Designing a minibinder against an HTH araC/xylS-type domain-containing protein

Target sequence: MSTLYIKNMVCDRCKMAVSQTLQQVGLHPQKVELGEVSIEEDPSSVQLSTLRTALKELGFELLDDRRQQTIDHIKSALIRLVHYHDNQSSTNLSDYLSSELRQDYSALSKLFSEVEGKTIERYYIELRIERVKEFIRYDELTLTQIALRMNYSSVAYLSSQFKSVTGMTPSQFKGMKDNLRTSLDEL

Starting binder: MTEDERFARWLFREYLRRFLRSARRAGLSPEEIRRQFPIRLGDFLFQLPAWLADFRENGMRIPDLYF

In silico complex, binder last:
Amino acid sequence: MSTLYIKNMVCDRCKMAVSQTLQQVGLHPQKVELGEVSIEEDPSSVQLSTLRTALKELGFELLDDRRQQTIDHIKSALIRLVHYHDNQSSTNLSDYLSSELRQDYSALSKLFSEVEGKTIERYYIELRIERVKEFIRYDELTLTQIALRMNYSSVAYLSSQFKSVTGMTPSQFKGMKDNLRTSLDEL
Amino acid sequence: MTEDERFARWLFREYLRRFLRSARRAGLSPEEIRRQFPIRLGDFLFQLPAWLADFRENGMRIPDLYF
């Protein structure tokens, strides 16, 4: 039994096309979810190569487990940087990730962009802004103190980046009556 | 041309130059570079407002440009 990760599998019609393609290669899908498929077999290298080509012709892309593990490792390393280091490390982002993953930053960046459709840098910014939202909800720090803690060069820089991500300034966000309703499912 | 526009154009040239240097070091083919470019342009435009805010407050400096 194996799990396959398939990029661009974003609709229910895609499930049918992927399932048919798997069957054409001689594989038996057990569970087909958006982006993830379970099959009965452990596919051979030939079957994987054939499947990869067939999926690519339909606009999908088969991800291997190693590439996905690297993506997950990048994300977890960034979460640790934001939450446990408070961005106070003397090591810049590229040096930090190269050290953590023991891979060249340009290679990590290429892979992340291909799989996620956004840069590592943009993903990192989004994580930092989520952390800023948490500090605002706790209501223990001023915006100036948050900017200092998160190693932003100024409140103006923080406010502009916050607005780029969320559509509003930190002051506007703090003033909203529904701050308590913020969740990942409601963003 | 405004000072913001001059900074943005200068910064874009610097961003592009560093992207291409990094891509060459990583051994990316011309096709791989072409595929990456729209994503890199999107990232530049996403970050530009914050970089302009920093420029207005603190003057000319090179932001951290990662590749």
């Amino acid at each position: 039994m194996s799990t396959l990760y398939i990029k661009n599998m974003v609709c229910d019609r895609c499930k049918m096309a992927v399932s048919q393609t798997l069957q054409q290669v001689g594989l038996h899908p057990q569970k087909v979810e958006l982006g993830e498929v379970s099959i009965e077999e452990d596919p051979s290298s030939v079957q994987l190569s054939t499947l990869r080509t067939a999926l690519k012709e339909l606009g999908f892309e088969l991800l291997d487990d190693r590439r996905q593990q690297t993506i997950d490792h990048i994300k977890s390393a960034l979460i640790r940087l934001v939450h446990y280091h408070d961005n106070q490390s003397s090591t810049n982002l590229s040096d930090y990730l190269s050290s953590e993953l023991r891979q060249d930053y340009s290679a990590l960046s290429k892979l992340f962009s291909e799989v996620e459709g956004k840069t590592i840098e943009r993903y990192y910014i989004e994580l930092r802004i989520e952390r800023v939202k948490e500090f605002i909800r706790y209501d223990e720090l001023t915006l100036t103190q948050i900017a200092l803690r998160m190693n932003y060069s100024s409140v103006a820089y923080l406010s502009s980046q916050f607005k780029s991500v969320t559509g509003m300034t930190p002051s506007q966000f703090k003033g909203m009556k529904d701050n308590l309703r913020t969740s990942l499912d409601e963003l | 041309m405004t000072e913001d526009e001059r900074f943005a154009r200068w910064l874009f040239r610097e961003y592009l130059r560093r992207f291409l240097r990094s891509a060459r070091r990583a051994g990316l083919s011309p096709e791989e570079i072409r595929r990456q470019f729209p994503i890199r342009l999107g990232d530049f435009l996403f970050q530009l407002p914050a970089w302009l805010a920093d420029f207005r407050e603190n003057g000319m400096r090179i932001p951290d440009l990662y590749f």

All structures and binding outcomes described here are computed predictions, not measurements.

The first candidate carries the binder mutation F46→L, which is expected to hurt binding badly. F46, in the binder's second helix, lies against target R122, I125, S164 and V165, and with leucine the complex can no longer be modelled reliably. Leucine is also hydrophobic, so this patch probably needs the broad, flat ring itself. The starting design remains the current lead.

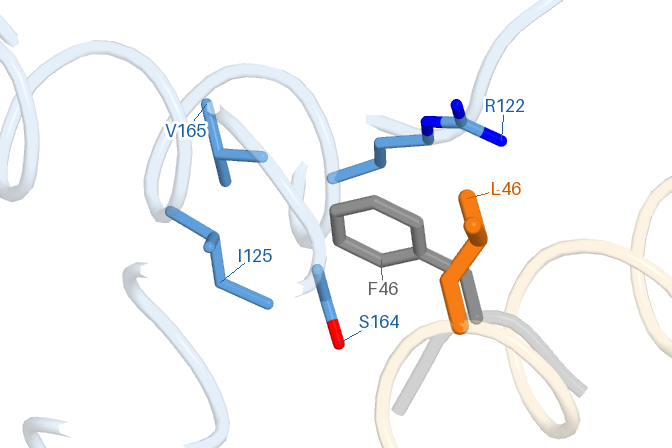
F46→L overlaid on the starting pose, with the old side chain gray, the new one orange, and target R122, I125, S164 and V165 blue. These views use one predicted model apiece and draw its polar contacts as dashes; the discussion ignores those that don't recur across predictions.

A26→E, in the first helix, is expected to help. Alanine only grazes target S106, whereas the longer glutamate rests against it, which may explain the gain. Elsewhere, the backbone hydrogen bonds from binder P49 and A50 to target S160 disappear. This candidate becomes the current lead.

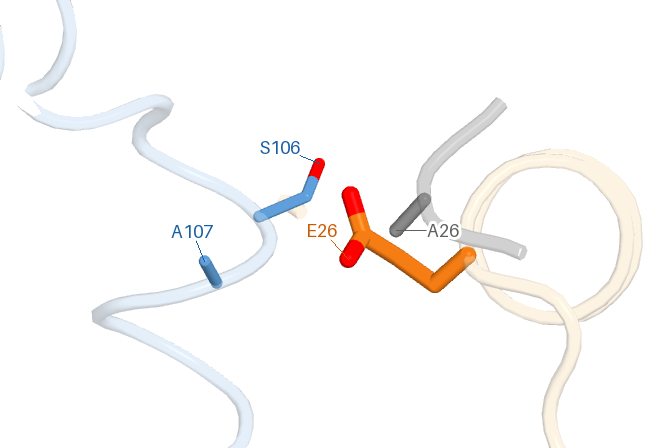
A26→E with target S106 and A107.

A50→G is expected to hurt a great deal. In the second helix, A50 nestles against target Y157 and Q161, but glycine keeps no lasting contact. The binder also moves: its W51 and D54 leave target Y157, and its E57 loses a hydrogen bond to target S154. The methyl group likely helps seat this stretch, and glycine's flexibility may loosen the helix too.

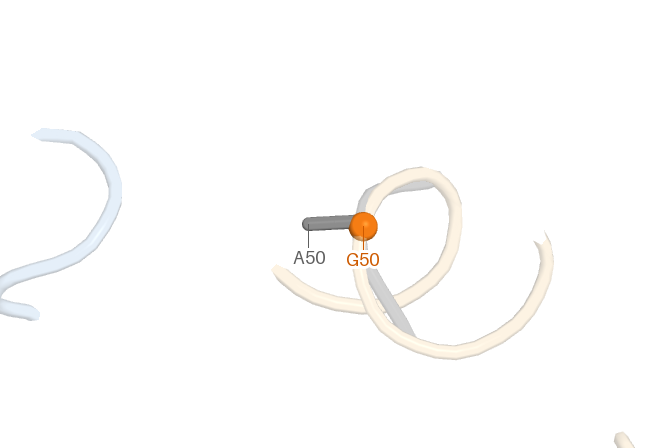
A50→G, with the old binder overlaid on the new pose.

With D54→M, the expected harm is large. D54, further along the second helix, hydrogen-bonds to target S153 and touches Y157. The methionine candidate has no dependable docking arrangement, perhaps because a long, nonpolar side chain cannot stand in for a compact carboxylate beside a serine hydroxyl.

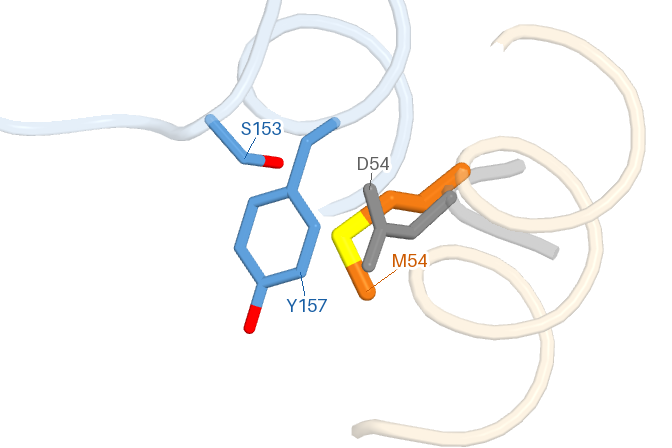
D54→M on the lead's pose, with target S153 and Y157.

Y66→R is expected to hurt severely. From the binder's terminal loop, Y66 spreads across target N92, L93, S94, Y105 and E121. Arginine could in principle pair with E121, yet no convincing complex emerges. The site seems to value an aromatic surface over a complementary charge.

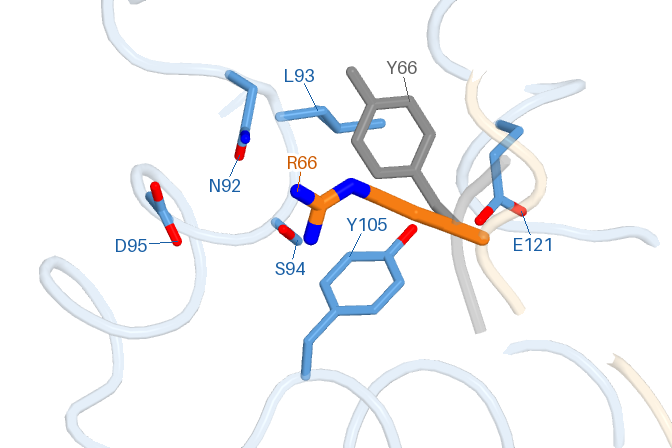
Y66→R on the lead's pose, with target N92, L93, S94, D95, Y105 and E121.

Next comes R40→N, which is expected to hurt sharply. R40 reaches from the second helix to form a salt bridge with target E121, a hydrogen bond to S109 and a contact with T119. With asparagine, the binder's placement becomes uncertain. A short, neutral amide presumably lacks both the reach and the charge for this role.

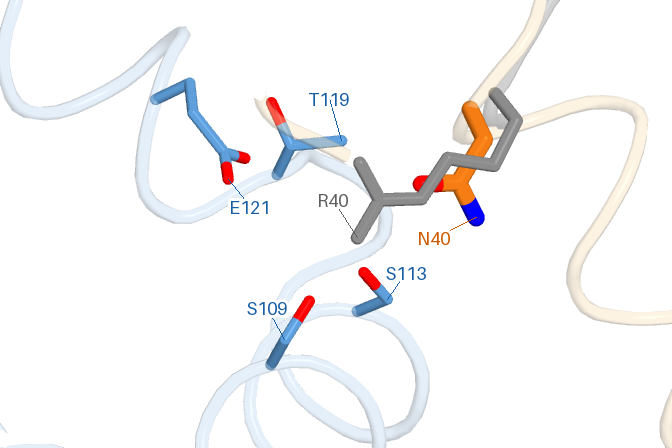
R40→N on the lead's pose, with target S109, S113, T119 and E121.

F67→S, at the binder's last residue, is expected to do major harm. F67 hydrogen-bonds to target S106 through its backbone, which serine also has, so the contacts do not explain why the modelled complex becomes unreliable. The ring might help hold the terminal loop in shape.

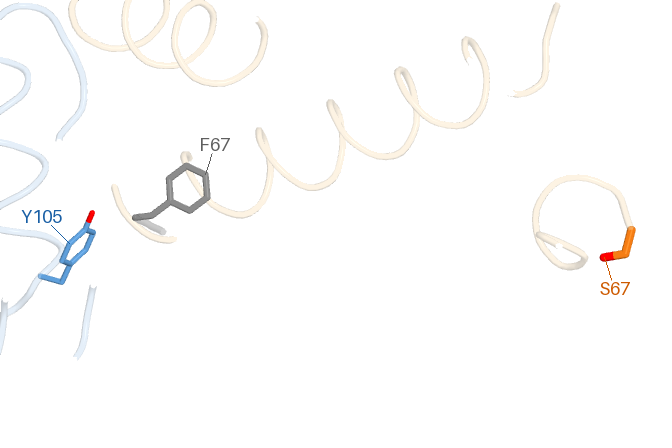
F67→S on the lead's pose, with target Y105.

The candidate with D54→E is expected to hurt binding heavily. Glutamate keeps the charge and adds just one methylene, but it yields no trustworthy arrangement to replace aspartate's contacts with target S153 and Y157. Together with the methionine result, this suggests that side-chain geometry matters here and charge alone is insufficient.

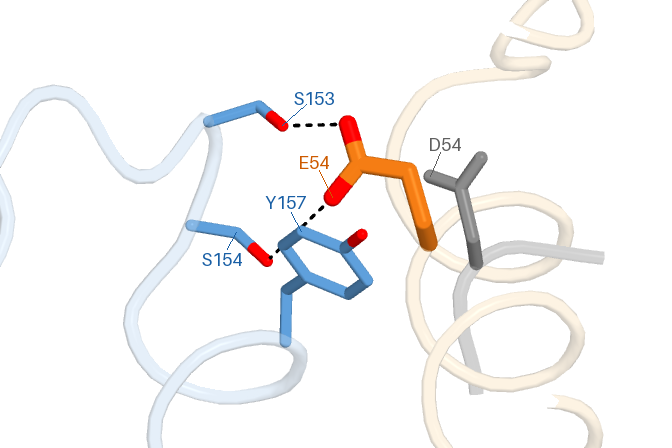
D54→E with target S153, S154 and Y157.

Q47→R is expected to hurt greatly. Q47, in the second helix, leans on target I125, and with arginine the binder finds no well-defined position. Extra length and a positive charge may be hard to accommodate beside that hydrophobic residue.

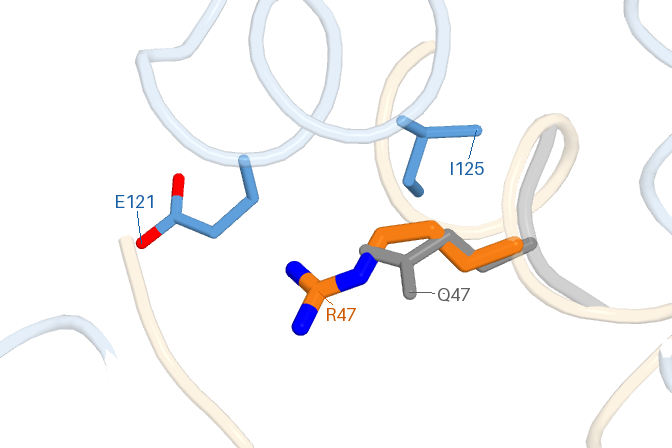
Q47→R on the lead's pose, with target E121 and I125.

For A50→V, the prediction is a steep drop in binding. Alanine's fit against target Y157 and Q161 gives way to an uncertain complex. Branched valine may crowd the site, and it suits helices less well. Since glycine also does poorly, a single methyl group appears to be about the size this position takes.

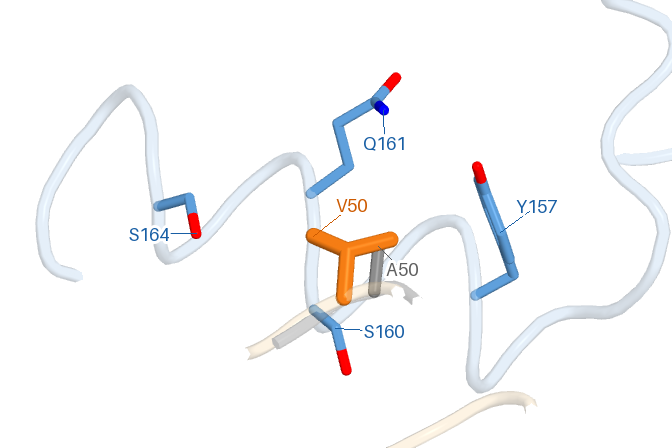
A50→V with target Y157, S160, Q161 and S164.

Y66→V is expected to hurt, though less than arginine does. Valine still touches target S94, Y105 and E121 but gives up N92 and L93. A small hydrophobic group apparently does part of tyrosine's job without covering the whole patch.

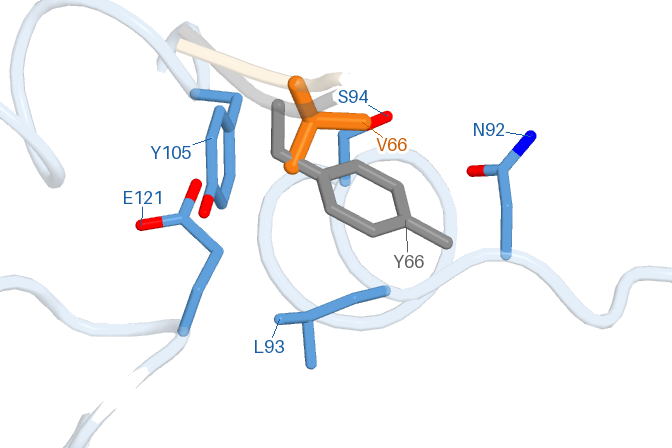
Y66→V with target N92, L93, S94, Y105 and E121.

F46→Q is expected to hurt substantially. In the current lead, F46 covers target R122, I125, S164 and V165, and its backbone hydrogen-bonds to S164. No credible docking is found with glutamine, whose polar amide is probably a poor substitute for a ring against isoleucine and valine.

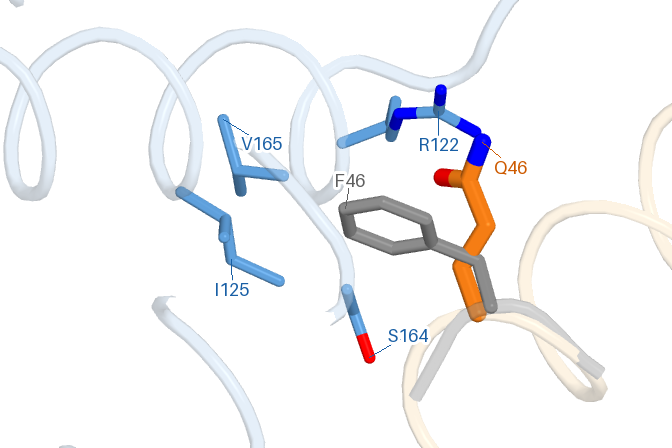
F46→Q on the lead's pose, with target R122, I125, S164 and V165.

I33→A, in the second helix, is expected to help. Neither residue makes lasting contact with the target. Elsewhere, binder S22 loses its hydrogen bond to target S106, binder W51 leaves target Y157, and binder E32 comes near the like-charged target E114. These changes do not explain the gain, which may arise within the binder's own fold. The candidate becomes the current lead, carrying A26→E + I33→A.

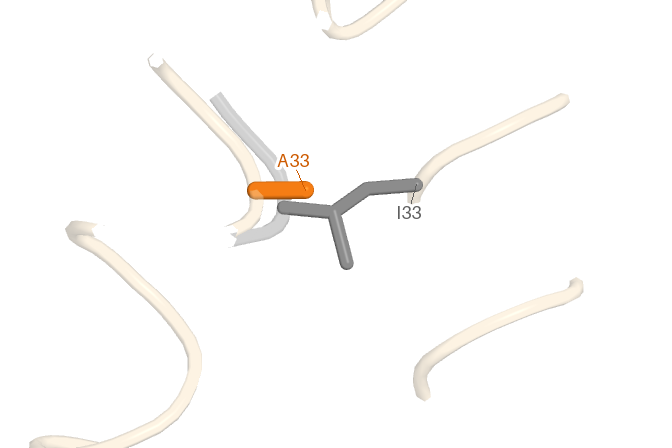
A close-up of I33→A.

D54→I is expected to hurt considerably. Aspartate's hydrogen bond to target S153 and contact with Y157 are replaced by no reliable arrangement at all. Isoleucine is branched and cannot hydrogen-bond through its side chain. With methionine and glutamate also disfavored, the position seems to need a group that is both short and polar.

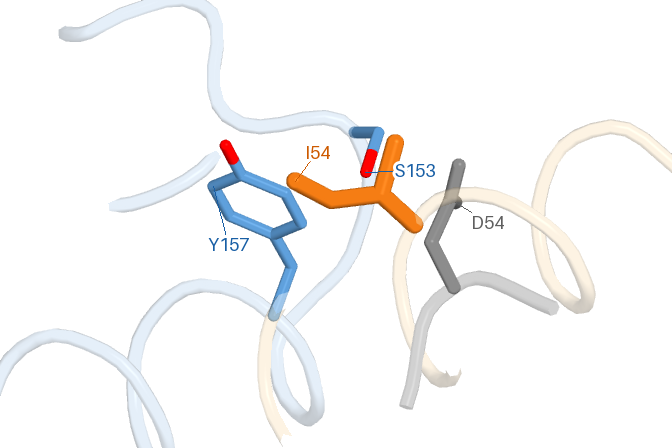
D54→I on the lead's pose, with target S153 and Y157.

A large loss of binding is expected from F46→M. Methionine is hydrophobic and flexible enough to adapt to many surfaces, yet the binder no longer settles convincingly on the target. As with leucine and glutamine, the likely deficit is the rigid ring that spans target R122, I125, S164 and V165.

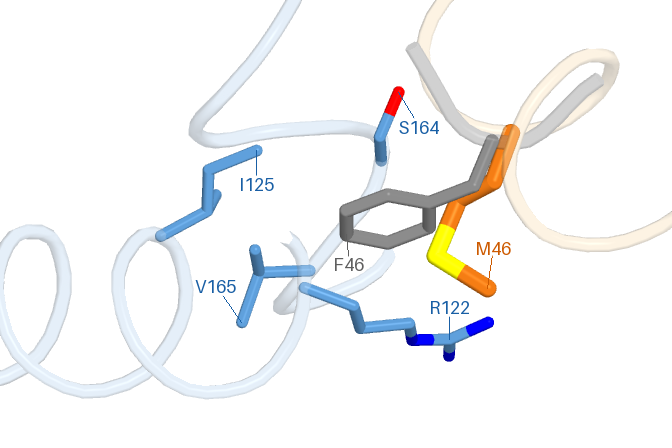
F46→M on the lead's pose, with target R122, I125, S164 and V165.

L28→Y, in the loop between the binder's first and second helices, is expected to help. Both residues lie against target K110, so the partner is unchanged. An aromatic face may suit lysine's long carbon chain and charged tip better than leucine does. This candidate becomes the current lead.

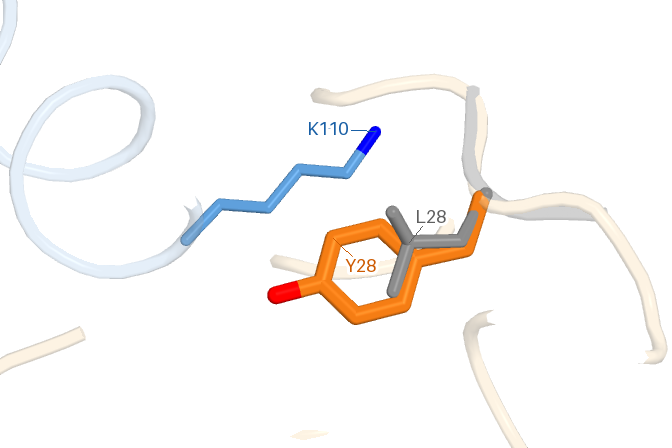
L28→Y with target K110, the old binder overlaid on the new pose.

The best design overall therefore carries A26→E + I33→A + L28→Y. It is expected to bind far better than the starting design, and its interface is predicted with confidence.

Final binder: MTEDERFARWLFREYLRRFLRSARREGYSPEEARRQFPIRLGDFLFQLPAWLADFRENGMRIPDLYF

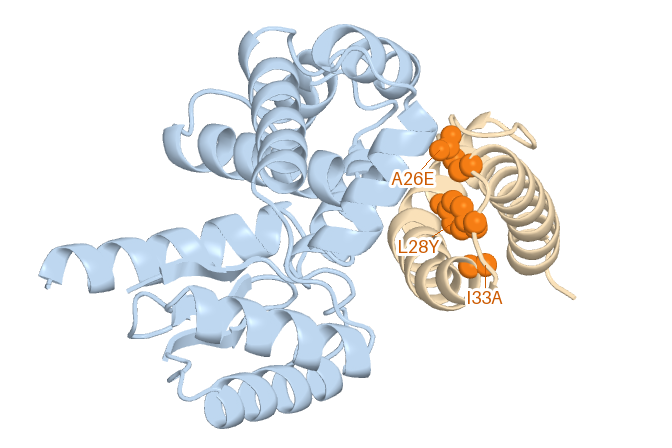
The whole final complex, with the target pale blue, the binder pale orange and the mutated side chains as orange spheres.

For this target, the predictions favor an interface carried mainly by the binder's second helix and terminal loop. They favor phenylalanine at binder position 46, against target R122, I125, S164 and V165, and tyrosine at 66, against target L93, S94, Y105 and E121. Binder position 40 prefers long, positive arginine to pair with target E121. Near target Y157, small alanine suits position 50 and short aspartate suits 54, although the aspartate's hydrogen bond to target S153 is absent from the final model. Binder Q47 and F67 are worth keeping, though each is tested against only one alternative.

The predicted gains come from outside this core: glutamate at binder position 26 against target S106 and A107, an aromatic ring at 28 against target K110, and alanine at 33, away from direct contact. The predictions argue against removing the rings at 46, 66 or 67, resizing 50, lengthening 54 or making it hydrophobic, replacing 40 with a short neutral residue, and putting arginine at 47.